# Reading a minibinder interface, swap by swap

The target is a nucleotidyltransferase family protein from Megasphaera.

Target sequence: MGIIMTVYSIYEEPVQRVKDVVLQHFKERDVRVYLFGSWARGEQKMSSDIDIAIDSRDDISYEITLLRERLEESTIPRHVDVVDMHHAGAALCRRIREEGVLWKE

Starting minibinder sequence: PPFPLPAELREYRLQARILKTLLLKLMARRRHALRMLALARAAAGPGDPPGQALVAHYEKAVRRNEKRIRDYTALYRSLLRKIA

Backbone model:
Amino acid sequence: MGIIMTVYSIYEEPVQRVKDVVLQHFKERDVRVYLFGSWARGEQKMSSDIDIAIDSRDDISYEITLLRERLEESTIPRHVDVVDMHHAGAALCRRIREEGVLWKE
Amino acid sequence: PPFPLPAELREYRLQARILKTLLLKLMARRRHALRMLALARAAAGPGDPPGQALVAHYEKAVRRNEKRIRDYTALYRSLLRKIA
């Protein structure tokens, strides 16, 4: 019972593990966090990258570099693409706001 | 528009040191991705969809690392200008 629950958690959880890392990283900052891309649309494949966007009024490029490194050093078995909406083009930002799943704020 | 406060200068210097360390890590990741790409290309043949998918995977990894190196280099240079 407990072994099955643990294994199930590990296999179902790459996106949840990403969410936990990202939300912890930004827990004291006033930013919006979105899941977008194939995972947000329910069109993901097993190997699909996980697409995350950070929407901040301030330039937090440095904090985003630290997040990217934390995700890279993690045991999460997916590449996580982190988009900084402060520096992204308007069309991409519009698509994220329209299609993304809001994870924070 | 004033010059940075002493605490801001200390923070910029710390960030620059960390970015330099990150750039060294990214260069190593890029070298690894290039090695894996060469191996994948050597193994893939025409009409080999799994092999071609692996080539595409490592081509994406190389492009990702190159973009991060460019972006973090630009951020690093921006921080050095604030310190000077």

Every structure and outcome here reflects a computed view of the interface, and none comes from a laboratory measurement.

## Where the binder's helices meet the target

Can the R64E/Y72E mutant out-bind the starting design? No, it is predicted to fall far short. On the binder's second helix, R64 lies against target H79 and hydrogen-bonds to it, while Y72 rests on target T65. With glutamate at both positions, no reliable pose emerges, and neither swap can be blamed alone. The start remains the reference, meaning the best design so far, on which each new mutant is built.

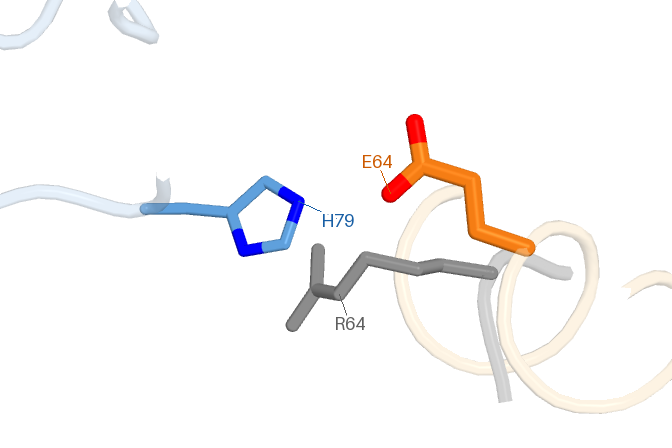
R64E near target H79, laid onto the earlier design's pose, with the old side chain gray, the new one orange and the target's residues blue. Each close-up shows one of several predicted models, with close polar atoms joined by dashes; some don't hold up in repeat predictions, and the text doesn't count them.

Does K25Y strengthen or weaken the complex? It weakens the modelled complex greatly. K25, on the binder's first helix, forms a salt bridge with target E73. Tyrosine offers a bulky ring and no positive charge, which may be why this mutant cannot be placed on the target with confidence.

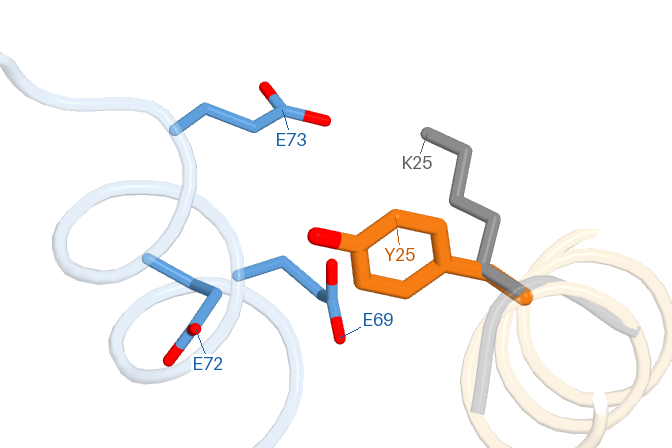
K25Y laid onto the earlier pose, beside target E69, E72 and E73.

Should we prioritize L75E when choosing binders to make? No, predicted binding falls steeply. L75, on the binder's second helix, nestles against target S61 and Y62, whereas the mutant has no dependable pose. Pulling a carboxylate away from water is costly, and this patch probably offers little in return.

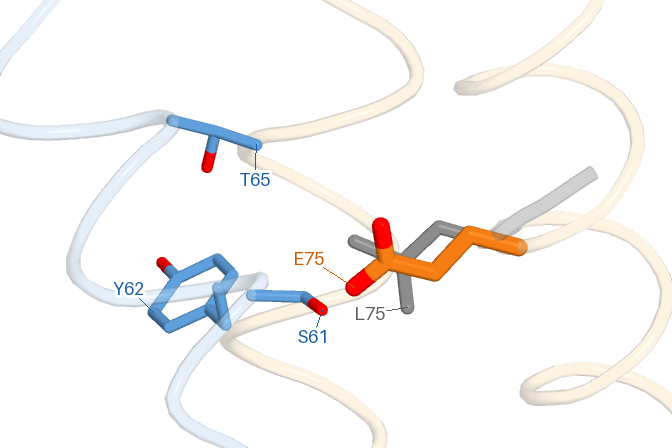
L75E laid onto the earlier pose, beside target S61, Y62 and T65.

Would R29H disrupt binding? Yes, the prediction is severe disruption. From the binder's first helix, R29 pairs with the charge of target E69 and leans on target E72. Histidine is shorter and mostly uncharged, so it is unlikely to replace that salt bridge, and the binder's placement becomes uncertain.

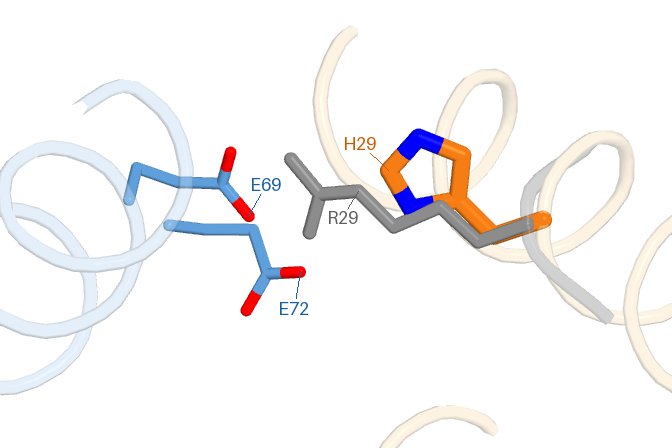
R29H laid onto the earlier pose, beside target E69 and E72.

## The target's Y62 helix and H79 loop

Does L19V improve binding, or is it a liability? It improves predicted binding greatly, and this mutant becomes the reference. Valine keeps the contact that leucine makes from the binder's first helix to target Y62. The gains appear on the second helix: binder Y72 now touches and hydrogen-bonds to target E69, and binder L75 reaches target T65. Perhaps the smaller side chain lets the helices settle more snugly onto the target.

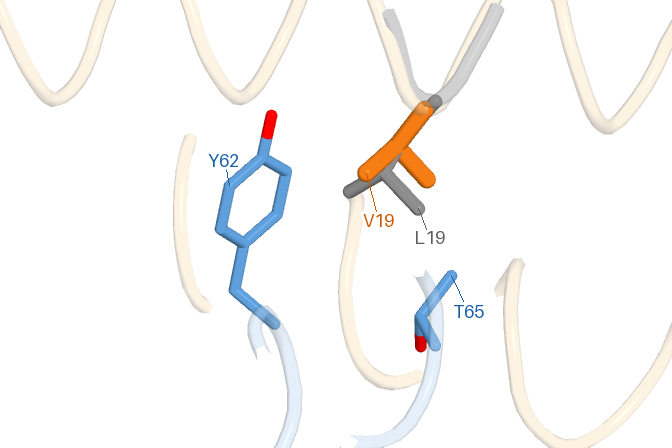
L19V with target Y62 and T65.

Is complex formation favored or disfavored by L22I? It is strongly disfavored in the prediction. L22, on the binder's first helix, sits against target E69, and isoleucine keeps that contact while adding target T65. Yet the second-helix contacts that arrived with V19 disappear. Isoleucine branches closer to the backbone than leucine, and that shape may shift how the binder sits.

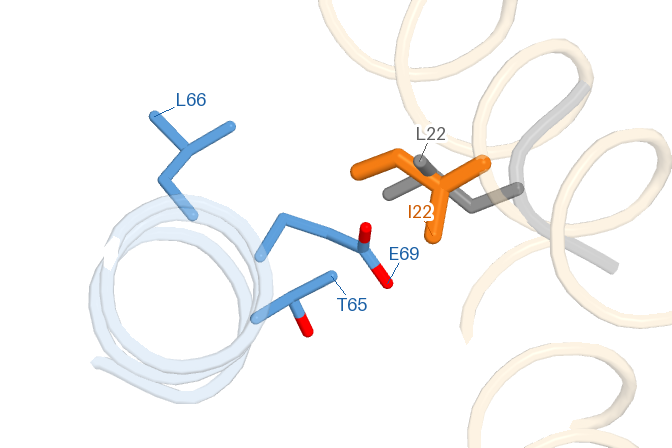
L22I with target T65, L66 and E69.

Can the R64H mutant out-bind the reference? No, it is expected to trail by a wide margin. In this reference, binder R64 makes a salt bridge to target D49 as well as hydrogen-bonding to H79, both in target loops. Histidine still touches H79 but loses those polar links, suggesting that arginine's reach and charge matter here.

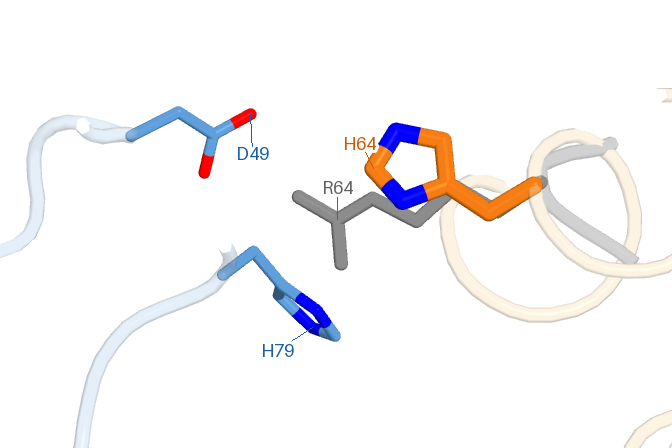
R64H with target D49 and H79.

Does L22H make the complex stronger or weaker? Much weaker, as computed. Leucine at binder position 22 lies along target E69, but histidine leaves the design without a convincing pose. A glutamate has a nonpolar stem beneath its charged tip, and a flat, polar ring may fit against it less well than leucine does.

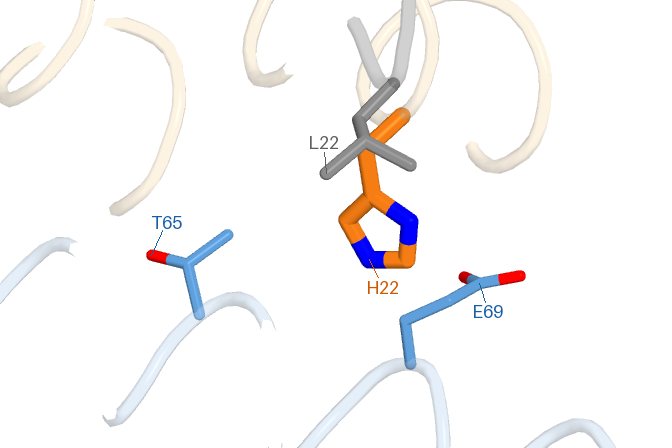
L22H with target T65 and E69.

Does L22I/D71S deserve priority among binders to make? No, predicted binding falls. Binder I22 still meets target E69, while on the second helix serine gives up D71's faint touch on target R68. Again binder Y72 loses target E69, and binder L75 loses target T65. The setback is smaller than with L22I alone, so D71S may soften it, though the contacts do not show how.

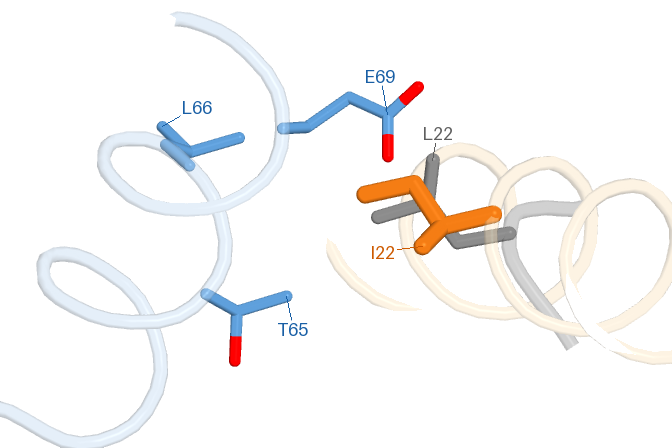
The L22I swap of this pair, with target T65, L66 and E69.

Would L75F disrupt binding? Yes, modelled binding suffers badly. Binder L75 spans target S61, Y62 and T65, and phenylalanine holds on to S61 and Y62 but loses T65. Binder Y72 gains a contact with target R68, which does not rescue the mutant. Being hydrophobic is apparently not enough at position 75, where the rigid ring may be a poor match in shape.

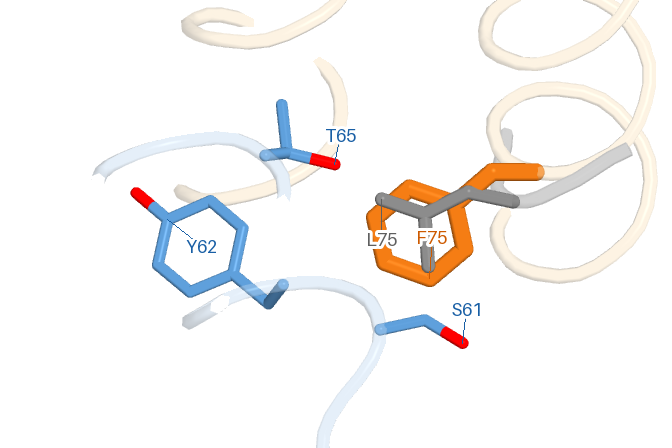
L75F with target S61, Y62 and T65.

## The rim and the charged contacts

Is L14R/L26T an improvement or a liability? It is a predicted improvement, and both swaps join V19 in the reference. Neither of these leucines on the binder's first helix has a steady target contact. Afterward, R14 only grazes target Y62 and T26 still has no partner. Elsewhere, binder D71 gains a salt bridge to target R68, while the Y72 and L75 contacts that came with V19 vanish, so a design can advance without them. The new bridge may help, but the credit cannot be assigned to either swap.

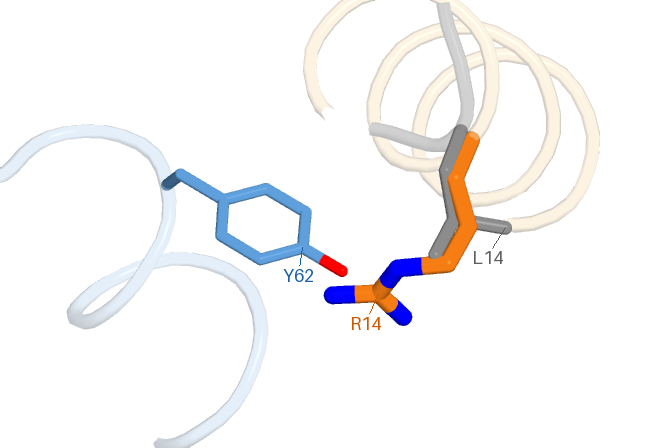
L14R with target Y62.

Does K25N/R68Q favor or disfavor complex formation? The prediction is that it disfavors it heavily. Binder K25 now bridges to target E69 and E73. The binder's R68, on its second helix, pairs with target E72 and hydrogen-bonds to the backbone of target V80, while lying against the target's own positively charged R68. With neutral amides at both positions, no trustworthy pose remains. Any relief from repulsion seems outweighed by lost attraction, although the two swaps cannot be separated here.

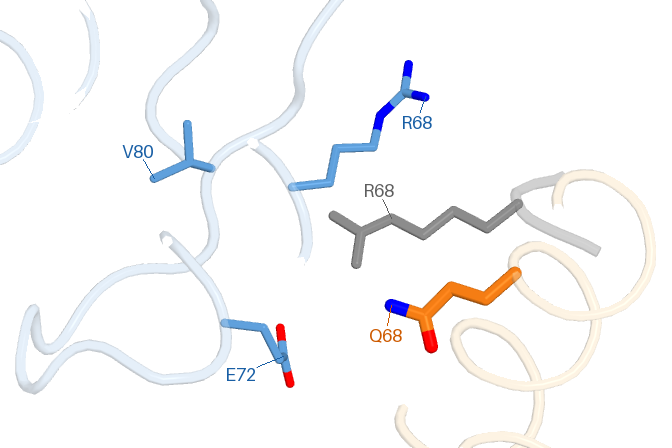
The binder's R68Q swap with target R68, E72 and V80.

Can the K25Q mutant bind better than the reference? No, its predicted binding falls short. Glutamine loses lysine's salt bridges to target E69 and E73 and finds no lasting partner. Binder Y72 regains its hydrogen bond to target E69, but binder D71 parts from target R68. Since a flexible polar side chain and an aromatic one both do worse than lysine, the positive charge is probably what counts.

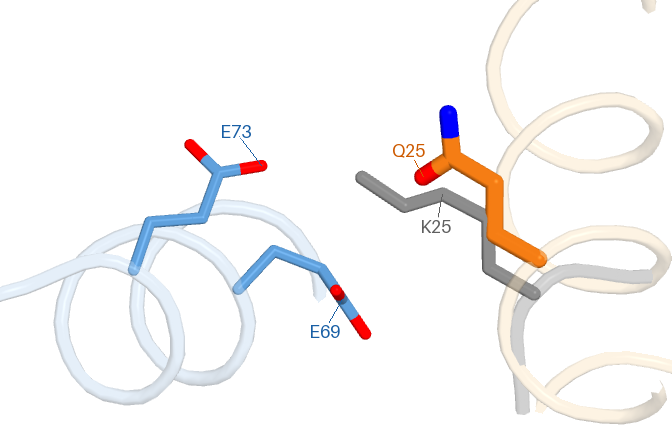
K25Q with target E69 and E73.

Does R29Y strengthen the complex or weaken it? It is computed to weaken it sharply. Arginine's salt bridge to target E69 and its contact with target E72 are gone, and tyrosine makes no stable contact instead. Binder R68 also slips off target R68, although binder Y72 gains a hydrogen bond to target E69. Together with R29H, this suggests that the acidic patch prefers a long, positive side chain to a ring.

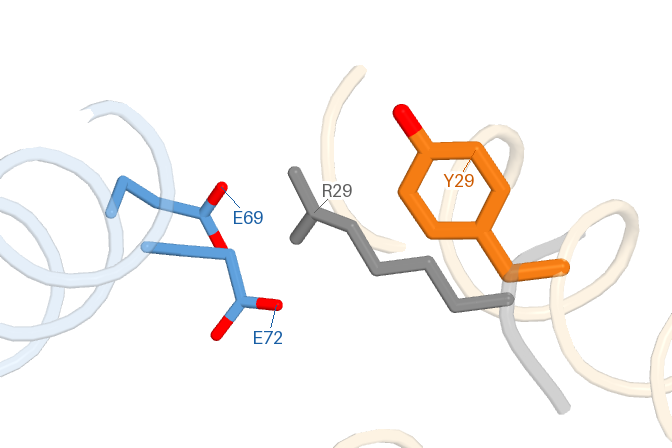
R29Y with target E69 and E72.

Should R64E move up the list of binders to make? No, move it down, because expected binding drops a long way. Glutamate at binder position 64 stays against target H79 but loses the hydrogen bond, and the bridge from binder D71 to target R68 breaks. Putting a negative charge near target D49 probably adds to the cost. This swap is damaging even without Y72E beside it.

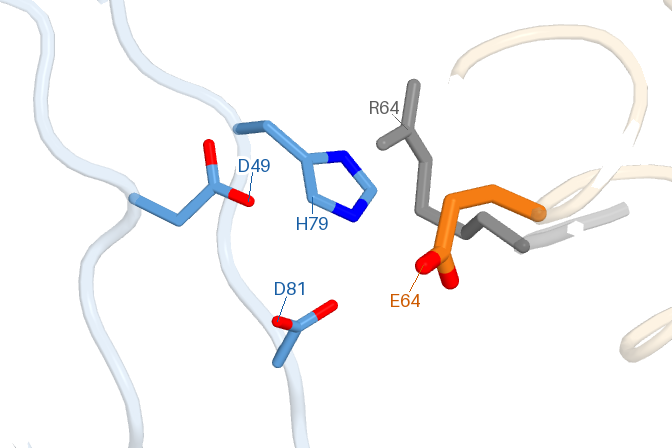
R64E with target D49, H79 and D81.

Would K60I/R64E disturb binding? Yes, predicted binding is badly disrupted. K60, a turn from R64 on the binder's second helix, forms a salt bridge with target D49, whereas isoleucine has no steady contact. E64 again touches target H79 without a hydrogen bond. Farther off, binder K25 loses its bridge to target E69, binder R29 leaves target E72, and binder R68 no longer rests on target R68. Because R64E is already so costly alone, the share due to K60I is unknown.

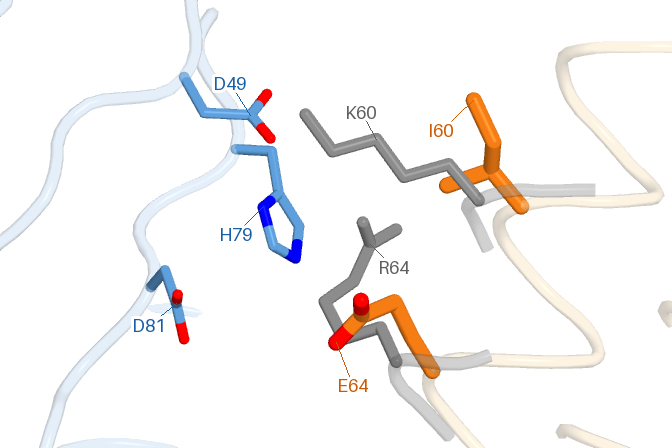
K60I/R64E with target D49, H79 and D81.

## The patch around target T65

Does Y72I help binding, or is it a liability? It helps predicted binding, and the swap is carried into the reference. Binder Y72 lies against target T65 and R68, while isoleucine merely brushes T65. Binder L75 regains target T65, and binder R68 no longer sits close to the like charge of target R68, though binder K60 loses its bridge to target D49. Removing the large ring may let its neighbors find better positions.

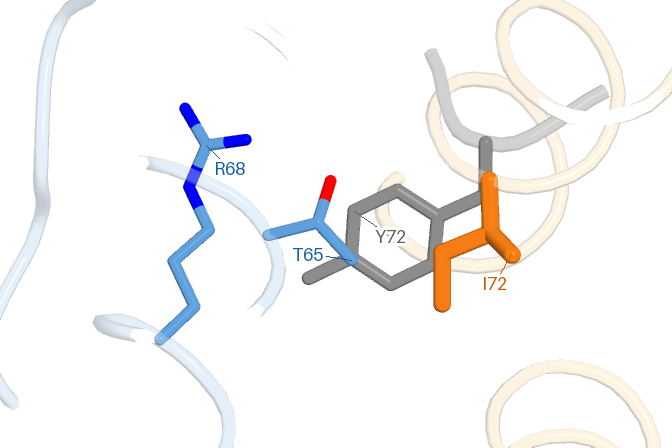
Y72I with target T65 and R68.

Is complex formation favored or disfavored by L75I? It is predicted to be disfavored, so leucine stays. Binder L75 covers target S61, Y62 and T65, but isoleucine reaches only S61, and the salt bridge from binder D71 to target R68 is lost. The two side chains contain the same atoms, so the position of the branch is the likely cause.

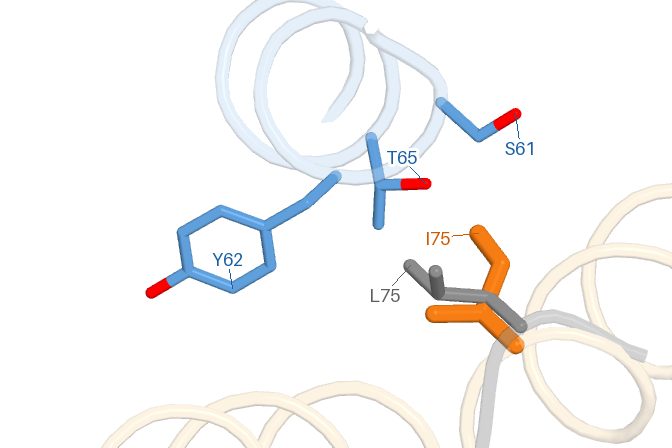
L75I with target S61, Y62 and T65.

## The interface as a whole

The best design overall carries L14R/L19V/L26T/Y72I. Its interface is modelled with confidence, and it is predicted to bind far better than the start.

Final sequence: PPFPLPAELREYRRQARIVKTLLLKTMARRRHALRMLALARAAAGPGDPPGQALVAHYEKAVRRNEKRIRDITALYRSLLRKIA

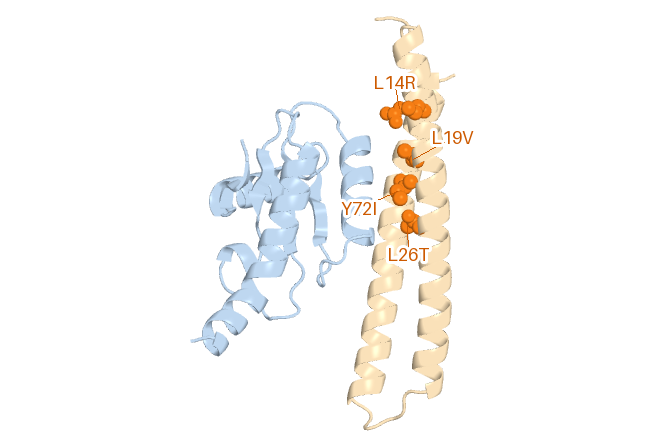
The final complex, with the target pale blue, the binder pale orange and the side chains that differ from the start as orange spheres.

What, then, does this target want from a binder? The predictions favor long, positive side chains facing its acidic helix: binder K25 and R29 for target E69 and E73, and binder R68 for target E72, though that arginine is never swapped alone. They also favor arginine at binder position 64, which engages target D49 and H79. Binder D71 pairs with target R68, but its importance is less certain.

For packing, binder Q15, I18 and V19 gather around target Y62, with valine preferred to leucine at 19. Leucine is favored at binder position 22, against target E69, and at 75, across target S61, Y62 and T65. At binder position 72, isoleucine is preferred to tyrosine, and R14 and T26 are supported only as a pair. The predictions argue against removing the positive charge at binder positions 25, 29 or 64, against glutamate at 64 or 75, and against trading the leucines at 22 and 75 for a ring or even for isoleucine.